An antibody Fv against bacterial ribonuclease H

The starting design was an antibody Fv directed at bacterial ribonuclease H, which cleaves the RNA of RNA–DNA hybrids.

Target: MNTVEIYTDGACKGNPGPGGWGVLLKSGSVEKELFGGERETTNNRMEMMAVIQALEALKRPCHVILHADSQYVLKGINEWLAGWKARGWKTASKQPVKNVDLWQRLDSLLSQTEHRIEWRWVKGHDGDPGNERADALANRGVEQVL

Starting design: VH: QVQLQESGPGLVKPSETLSLTCTVSGFSLKSYNLHWVRQAPGKGLEWLGVILYYGVIFYNTPFTSRLTISVDTSKNQFSLKLSSVTAADTAVYYCARTLDEAFDHWGQGTLVTVSS VL: EIVLTQSPDFQSVTPKEKVTITCRASQSVEGGLHWYQQKPDQSPKLLIKHASTLQSGIPSRFSGSGSGTDFTLTINSLEAEDAATYYCQQSEQMPLTFGQGTKLEIK

Computed backbone of the complex, before any changes:
Amino acid sequence: MNTVEIYTDGACKGNPGPGGWGVLLKSGSVEKELFGGERETTNNRMEMMAVIQALEALKRPCHVILHADSQYVLKGINEWLAGWKARGWKTASKQPVKNVDLWQRLDSLLSQTEHRIEWRWVKGHDGDPGNERADALANRGVEQVL
Amino acid sequence: QVQLQESGPGLVKPSETLSLTCTVSGFSLKSYNLHWVRQAPGKGLEWLGVILYYGVIFYNTPFTSRLTISVDTSKNQFSLKLSSVTAADTAVYYCARTLDEAFDHWGQGTLVTVSS
Amino acid sequence: EIVLTQSPDFQSVTPKEKVTITCRASQSVEGGLHWYQQKPDQSPKLLIKHASTLQSGIPSRFSGSGSGTDFTLTINSLEAEDAATYYCQQSEQMPLTFGQGTKLEIK
């Protein structure tokens, strides 16, 4: 099983506002960069999009080492998704789930995955080269939609 | 009734791999987040890592290079492997699950001693 | 990483007295703070989740309070069987962390 290191980040000017997402995938000496932008979005949506795009980019089952610094995505995966699914994608107070479109995409990817996914916590802006590259890609995504 | 039970060798030599299995009953492994926690003799609790019900894994930072958590749903088991052990890895090892963010059920614990 | 600091580390207590144990987080954990009791040679036992929710089967002399960074576990009238080590644990963010523990002994 091939090991792929993935770094993801999201960025947004305003909340809401122009935003971007960035992904760096590394397998041995091979690297791939992905990024994109949306004119009207939020930082949380861009952080989710980065993870979604990273997982969608994989063509074969991999051992994925995912470097990310999004507590929003982590809490969703760890705590919120199960309850939302059980309630038909409503909150406990019967309101629509925020960002439900992206949460449904992420749930589908995770539920169908044959990847071994290991999530690595990365402190924001601590000088990790991979994390800094993902941040730069996210900012390029922002620039594309200004 | 919900039950978790650890099993594995009680003695491991330095530099070898510590390997433990948690056998569960009374709940589906696919419905809960499953954790390993350890406690060195006379010391506090140290969280090692979790495997989420989808199979996504988080390890505590000091263990990322040595720790492997895996699940075998056909056997109702999940496992821990900790490579390159030293005397500092001597501890009681617990498997546990979380419900609503808290550890509501724990195994009884198994002592693993790392010694020549 | 969120560090949880308990106070005191150790306390010798007379039966029937009120005991308080504090847990201070290095950053806000909002309400994601839980309390456990561990008796010698036993697994931890969940007492209180989300700062103040008493678990089924736990005596009403136990209570919890607090939010954000400052939390308290209270035993209103200590019984001999409450001699144990108590731990707080936060679930607000990964990695999950525990306080260093507070050992209560009977005088």

All structures were predicted, and each verdict on binding came from a computed assessment of the interface, not from measurement. Numbering is sequential along each chain; binder residues are marked heavy or light, and unmarked residues belong to the target.

Heavy CDR2 lay along a target strand, with heavy I57 forming backbone-to-backbone hydrogen bonds to I117 and W119, and heavy F58 resting on L74 and W119. Heavy N33, heavy L52 and light M94 gathered around N78 on a target helix. Nearby, light E92 formed a salt bridge with K75, and heavy E101 sat close to the like-charged E79.

1. The first mutation was M to Y at light position 94, in CDR3, where the methionine had rested against N78. The prediction listed its effect on binding as strongly unfavorable. The mutant could not be placed reliably on the target, so no contacts explained the loss. The starting design remained the baseline.

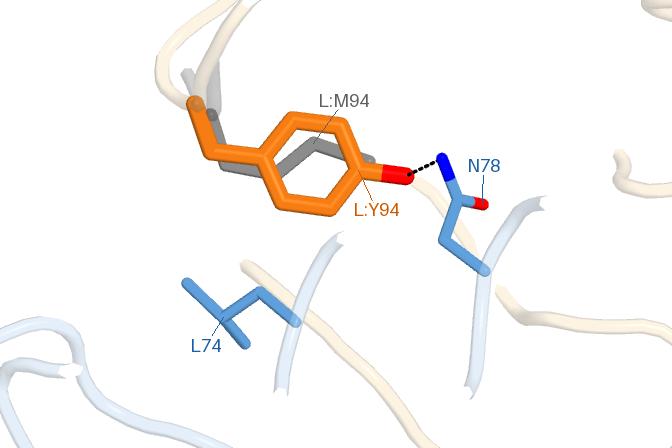
Light M to Y at position 94 near target L74 and N78, with the old side chain gray, the new one orange and target residues blue. Dashes in these pictures mark polar contacts in a single prediction; the text counts only contacts that most of the models share.

2. This mutant combined L to N at heavy position 52 with M to Y at light position 94. The leucine had touched I77 and N78, and the methionine N78. Per the model, binding moved sharply upward, and both mutations entered the baseline. The pose shifted: heavy N52 hydrogen-bonded to the backbone of I77, and heavy G55 paired its backbone with that of I117. Light Y94 lay against N78 and E79, bonding to E79 and, through its backbone, to Q71. Only the asparagine distinguished this mutant from the first, so its bond may have favored a pose that accommodated the tyrosine.

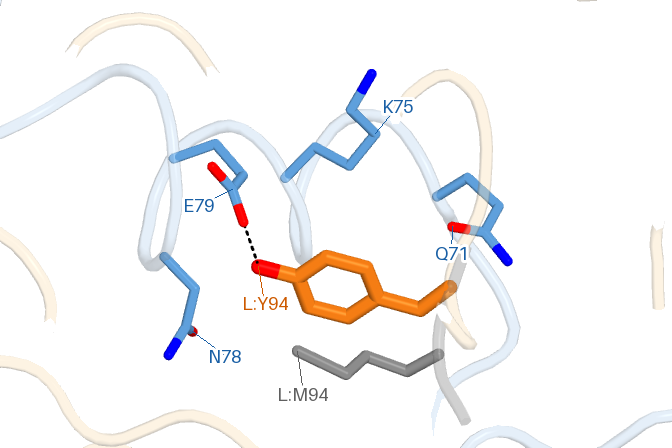
Light M to Y at position 94, with target Q71, K75, N78 and E79.

3. The mutation I to L at heavy position 57 replaced a residue that paired with the backbone of I117 and W119 and touched R116 and E118. The mutant brought no predicted gain or loss and was set aside. Leucine kept the same contacts, probably because strand pairing tolerates a change in side-chain branching.

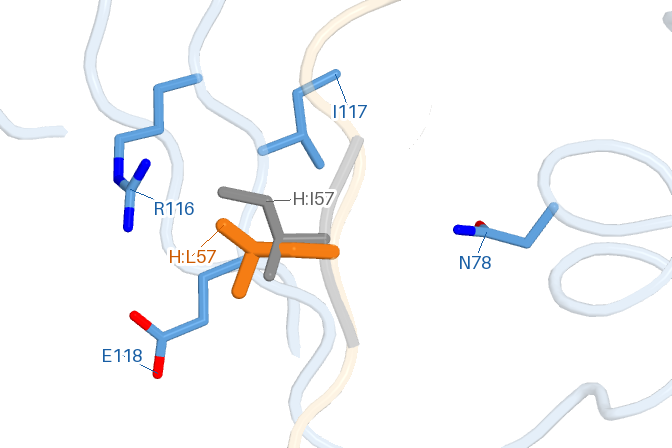
Heavy I to L at position 57, with target R116, I117 and E118.

4. Here H to S at heavy position 35 accompanied I to A at heavy position 57. The histidine had grazed E79, while the isoleucine side chain lay on R116 and E118. The computed effect on binding was unfavorable, and the baseline stood. Heavy S35 made no lasting contact. Heavy A57 kept the strand pairing but lost the packing, and heavy Y59, heavy I69 and heavy T64 lost contacts with R116 or R120. A larger side chain may have steadied this region, although the two mutations were not separated.

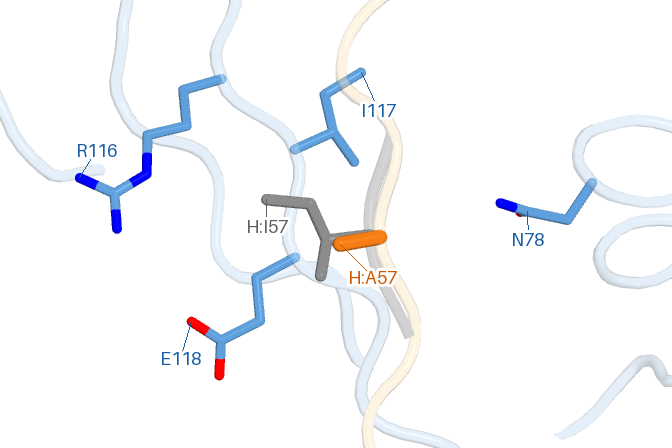
Heavy I to A at position 57, with target R116, I117 and E118.

5. Next came E to F at heavy position 101, in CDR3. In the baseline, the glutamate formed a salt bridge with K75, touched E79 and W80, and hydrogen-bonded to W80. Modelled binding moved neither up nor down, so glutamate stayed. Phenylalanine lay against K75, E79 and W80 and bonded to E79 through its backbone. The new packing plausibly offset the lost polar interactions.

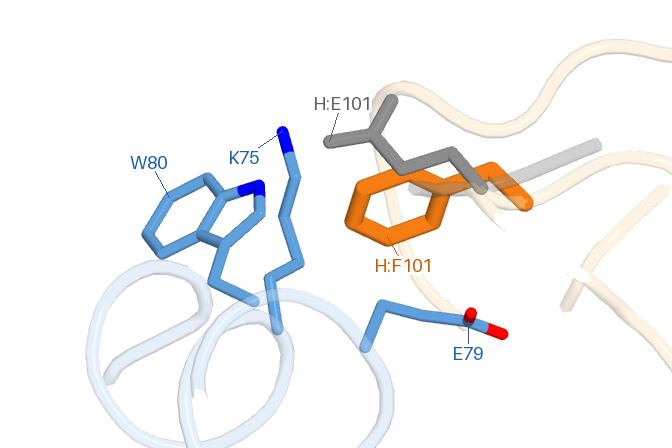
Heavy E to F at position 101, with target K75, E79 and W80.

6. The mutation Y to R at light position 94 removed a tyrosine that covered N78 and E79 and bonded to Q71 and E79. The mutant was dropped as a weaker predicted binder. Arginine kept the Q71 bond, touched L74, hydrogen-bonded to N78 and formed a salt bridge with E79. Elsewhere some contacts appeared, but the bonds from heavy Y54 to K85 and heavy G55 to I117 vanished. A flexible, charged chain apparently could not substitute for the ring, even with an opposite charge at hand.

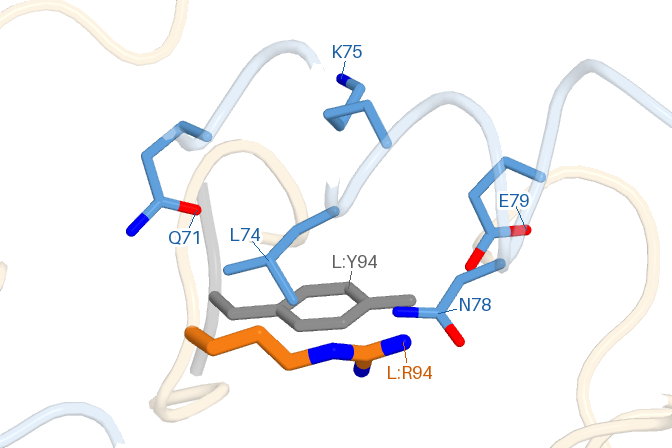
Light Y to R at position 94, with target Q71, L74, N78 and E79.

7. This mutant paired V to I at heavy position 50 with D to Y at heavy position 100. The valine had touched N78, and the aspartate had formed a salt bridge with R87. The predicted effect on binding was essentially null, and neither mutation was kept. Heavy I50 still met N78, while heavy Y100 spread over W80, R87 and A92. Aromatic packing may again have compensated for a salt bridge, though opposing effects of the two mutations could not be excluded.

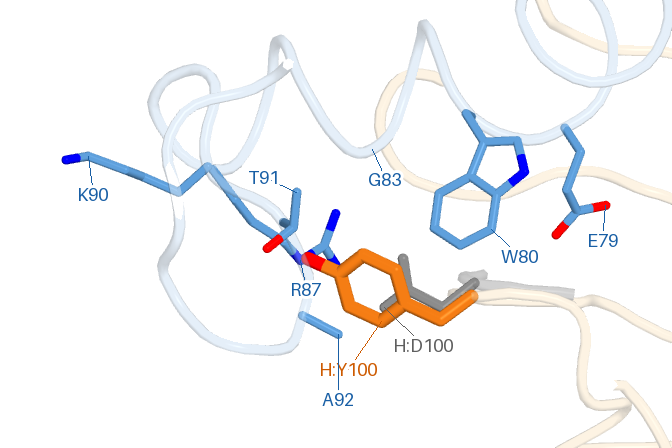
Heavy D to Y at position 100, with target W80, R87 and A92.

8. The mutation F to L at heavy position 58 replaced a ring seated against L74, W119 and W121. Per the model, binding moved upward, and leucine joined the baseline. It met the same residues, while heavy V56 gained contact with W119 and heavy Y54 with D107. Heavy G55 lost its bond to I117, and heavy I57 its contact with R116. The smaller side chain probably fitted this hydrophobic patch better and let the loop settle differently.

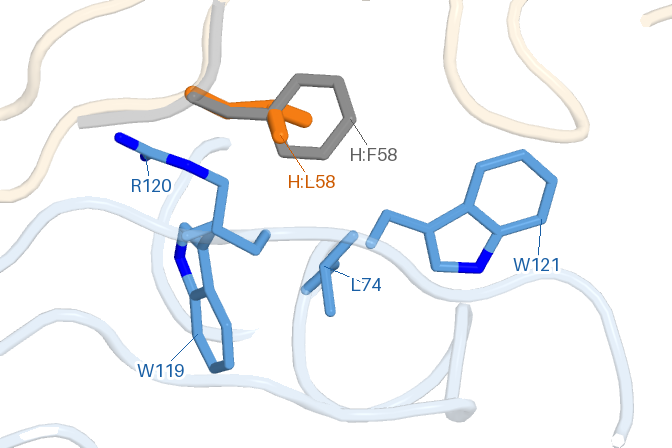
Heavy F to L at position 58, with target L74, W119 and W121.

9. Here I to L at heavy position 57 was combined with Q to L at light position 93. The isoleucine had paired with the target strand and touched E118; the glutamine had leaned on Q71. The mutant was predicted to bind less well and was discarded. Both leucines preserved these contacts, leaving the loss without a clear structural cause. Since the heavy mutation had been neutral on the earlier baseline, suspicion fell on the nonpolar light L93 beside polar Q71.

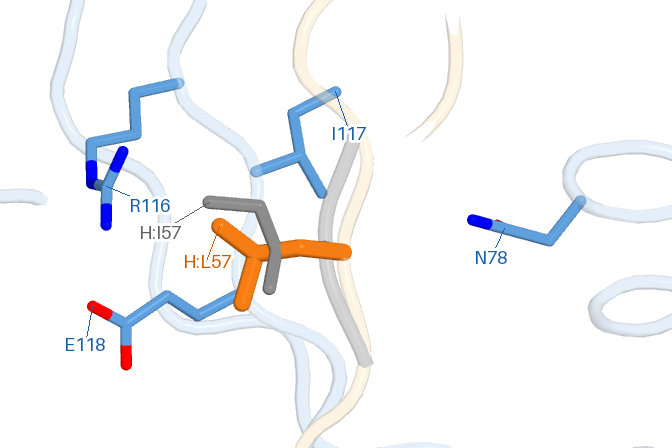
Heavy I to L at position 57, beside target N78, R116, I117 and E118.

10. This mutant carried S to I at heavy position 31 and V to I at heavy position 56. The serine had only brushed A82, G83 and A86. The valine had nestled among I77, I117 and W119, its backbone bonded to N78. The computed effect on binding was unfavorable, and the baseline held. Heavy I31 skimmed A82, while heavy I56 touched L110 and I117 but gave up I77, W119 and the N78 bond. Isoleucine may have been too large for the valine's niche, but neither mutation was tested alone.

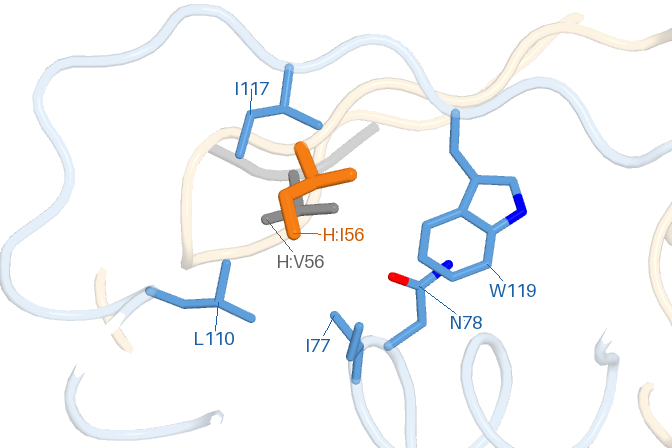
Heavy V to I at position 56, with target I77, N78, L110, I117 and W119.

11. The mutation Y to M at light position 94 restored the starting residue. The tyrosine by then lay against L74 and K75, its backbone bonded to Q71. Modelled binding moved downward, so tyrosine was retained. Methionine kept the Q71 bond and touched L74 and E79, but not K75, and heavy V56 lost W119. Set beside the first mutant, this suggested that the ring's advantage depended on the pose adopted with heavy N52.

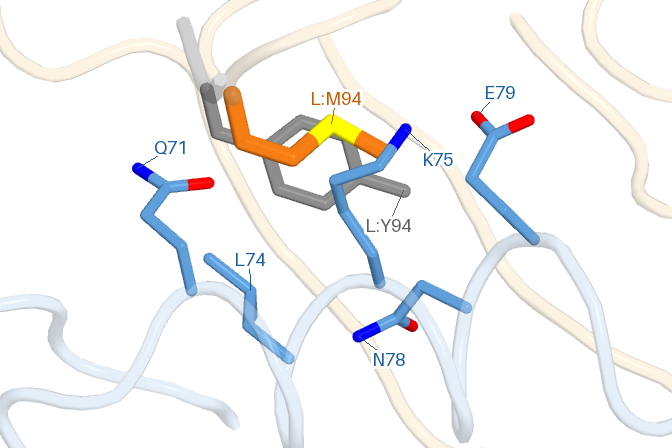
Light Y to M at position 94, with target Q71, L74, K75 and E79.

12. Next, L to N at heavy position 34 accompanied Y to M at light position 94. The leucine had no persistent target contact, while the tyrosine engaged Q71, L74 and K75. The mutant was a poorer predicted binder and was dropped. Heavy N34 likewise stayed clear of the target, and light M94 met Q71, L74, N78 and E79. Heavy E101 lost its backbone bond to E79 and sat near that residue's negative charge. Removing the tyrosine, already unfavorable alone, could have accounted for the decline.

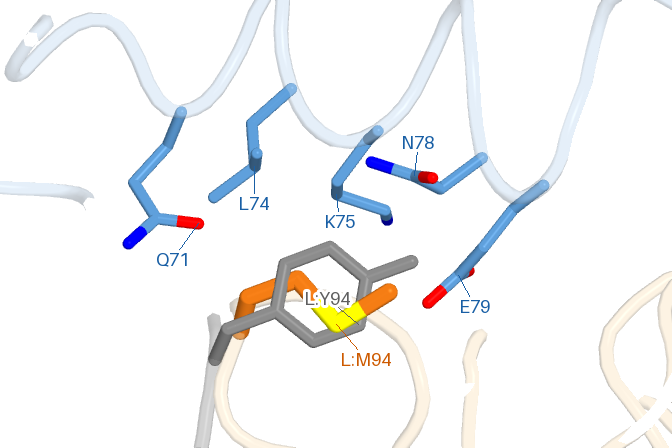
Light Y to M at position 94, beside target Q71, L74, N78 and E79.

13. The mutation I to L at heavy position 57 was made alone on the baseline carrying heavy L58, where isoleucine paired with I117 and W119 and touched E118. The prediction listed no appreciable effect on binding, and isoleucine stayed. Leucine reproduced those contacts, supporting the inference that the light-chain mutation had caused the loss in the ninth mutant.

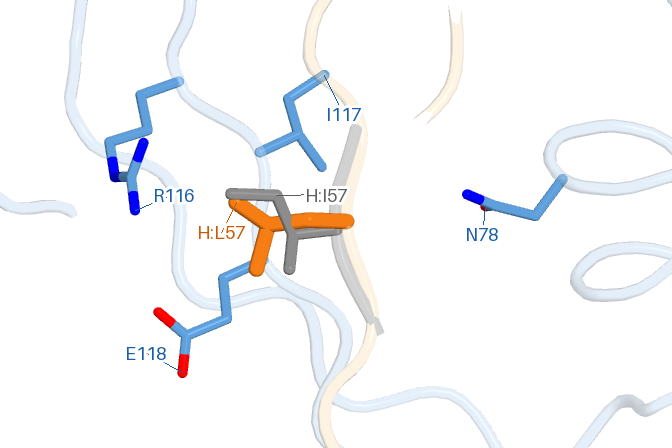
Heavy I to L at position 57, near target R116, I117 and E118.

14. This mutant joined N to S at heavy position 52 with Y to M at light position 94. The asparagine had bonded to the backbone of I77, and the tyrosine had engaged Q71, L74 and K75. Per the model, binding moved steeply downward, and the baseline stood. Heavy S52 touched N78 without the I77 bond, while light M94 met Q71, L74, E79 and W121. The loss exceeded that from methionine alone, probably because serine was too short to make the asparagine's bond.

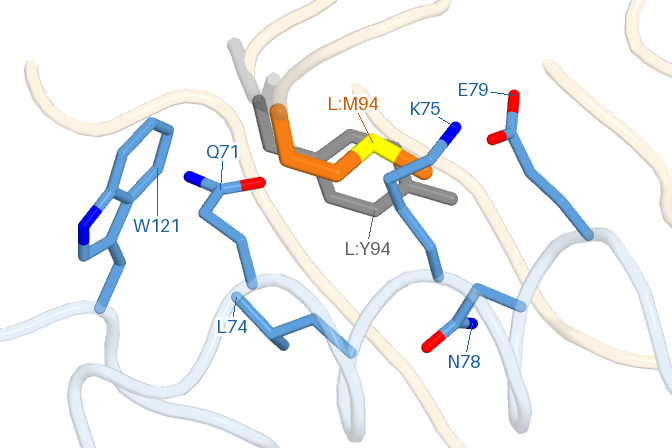
Light Y to M at position 94, with target Q71, L74, E79 and W121.

The best design was the eighth mutant, with L to N at heavy position 52, F to L at heavy position 58 and M to Y at light position 94. Its interface was modelled confidently, and it was predicted to bind far better than the start.

Final design: VH: QVQLQESGPGLVKPSETLSLTCTVSGFSLKSYNLHWVRQAPGKGLEWLGVINYYGVILYNTPFTSRLTISVDTSKNQFSLKLSSVTAADTAVYYCARTLDEAFDHWGQGTLVTVSS VL: EIVLTQSPDFQSVTPKEKVTITCRASQSVEGGLHWYQQKPDQSPKLLIKHASTLQSGIPSRFSGSGSGTDFTLTINSLEAEDAATYYCQQSEQYPLTFGQGTKLEIK

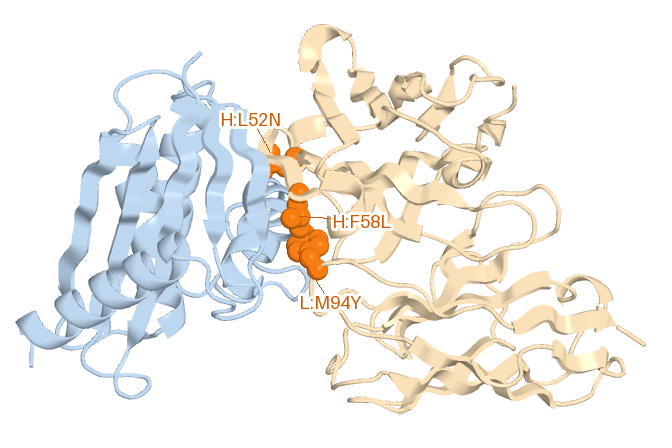
The final complex, with the target pale blue, the binder pale orange and side chains that differ from the start as orange spheres.

The predictions favored a binder that gripped both the target strand around W119 and the helix around N78. On the strand side, heavy position 57 supplied backbone pairing and accepted isoleucine or leucine, flanked by compact hydrophobic residues, heavy V56 and heavy L58. On the helix side, the favored combination was an asparagine at heavy position 52 to reach the I77 backbone and a tyrosine at light position 94. Heavy D100 and heavy E101 met R87 and K75 with opposite charges, and mutants with aromatic residues there offered no gain.

The predictions disfavored light Y94 alongside heavy L52 and, once heavy N52 was present, methionine or arginine at light position 94. They also argued against serine at heavy position 52 and leucine at light position 93. Alanine at heavy position 57 and isoleucine at heavy position 56 were less certain liabilities, since each appeared only with a second mutation.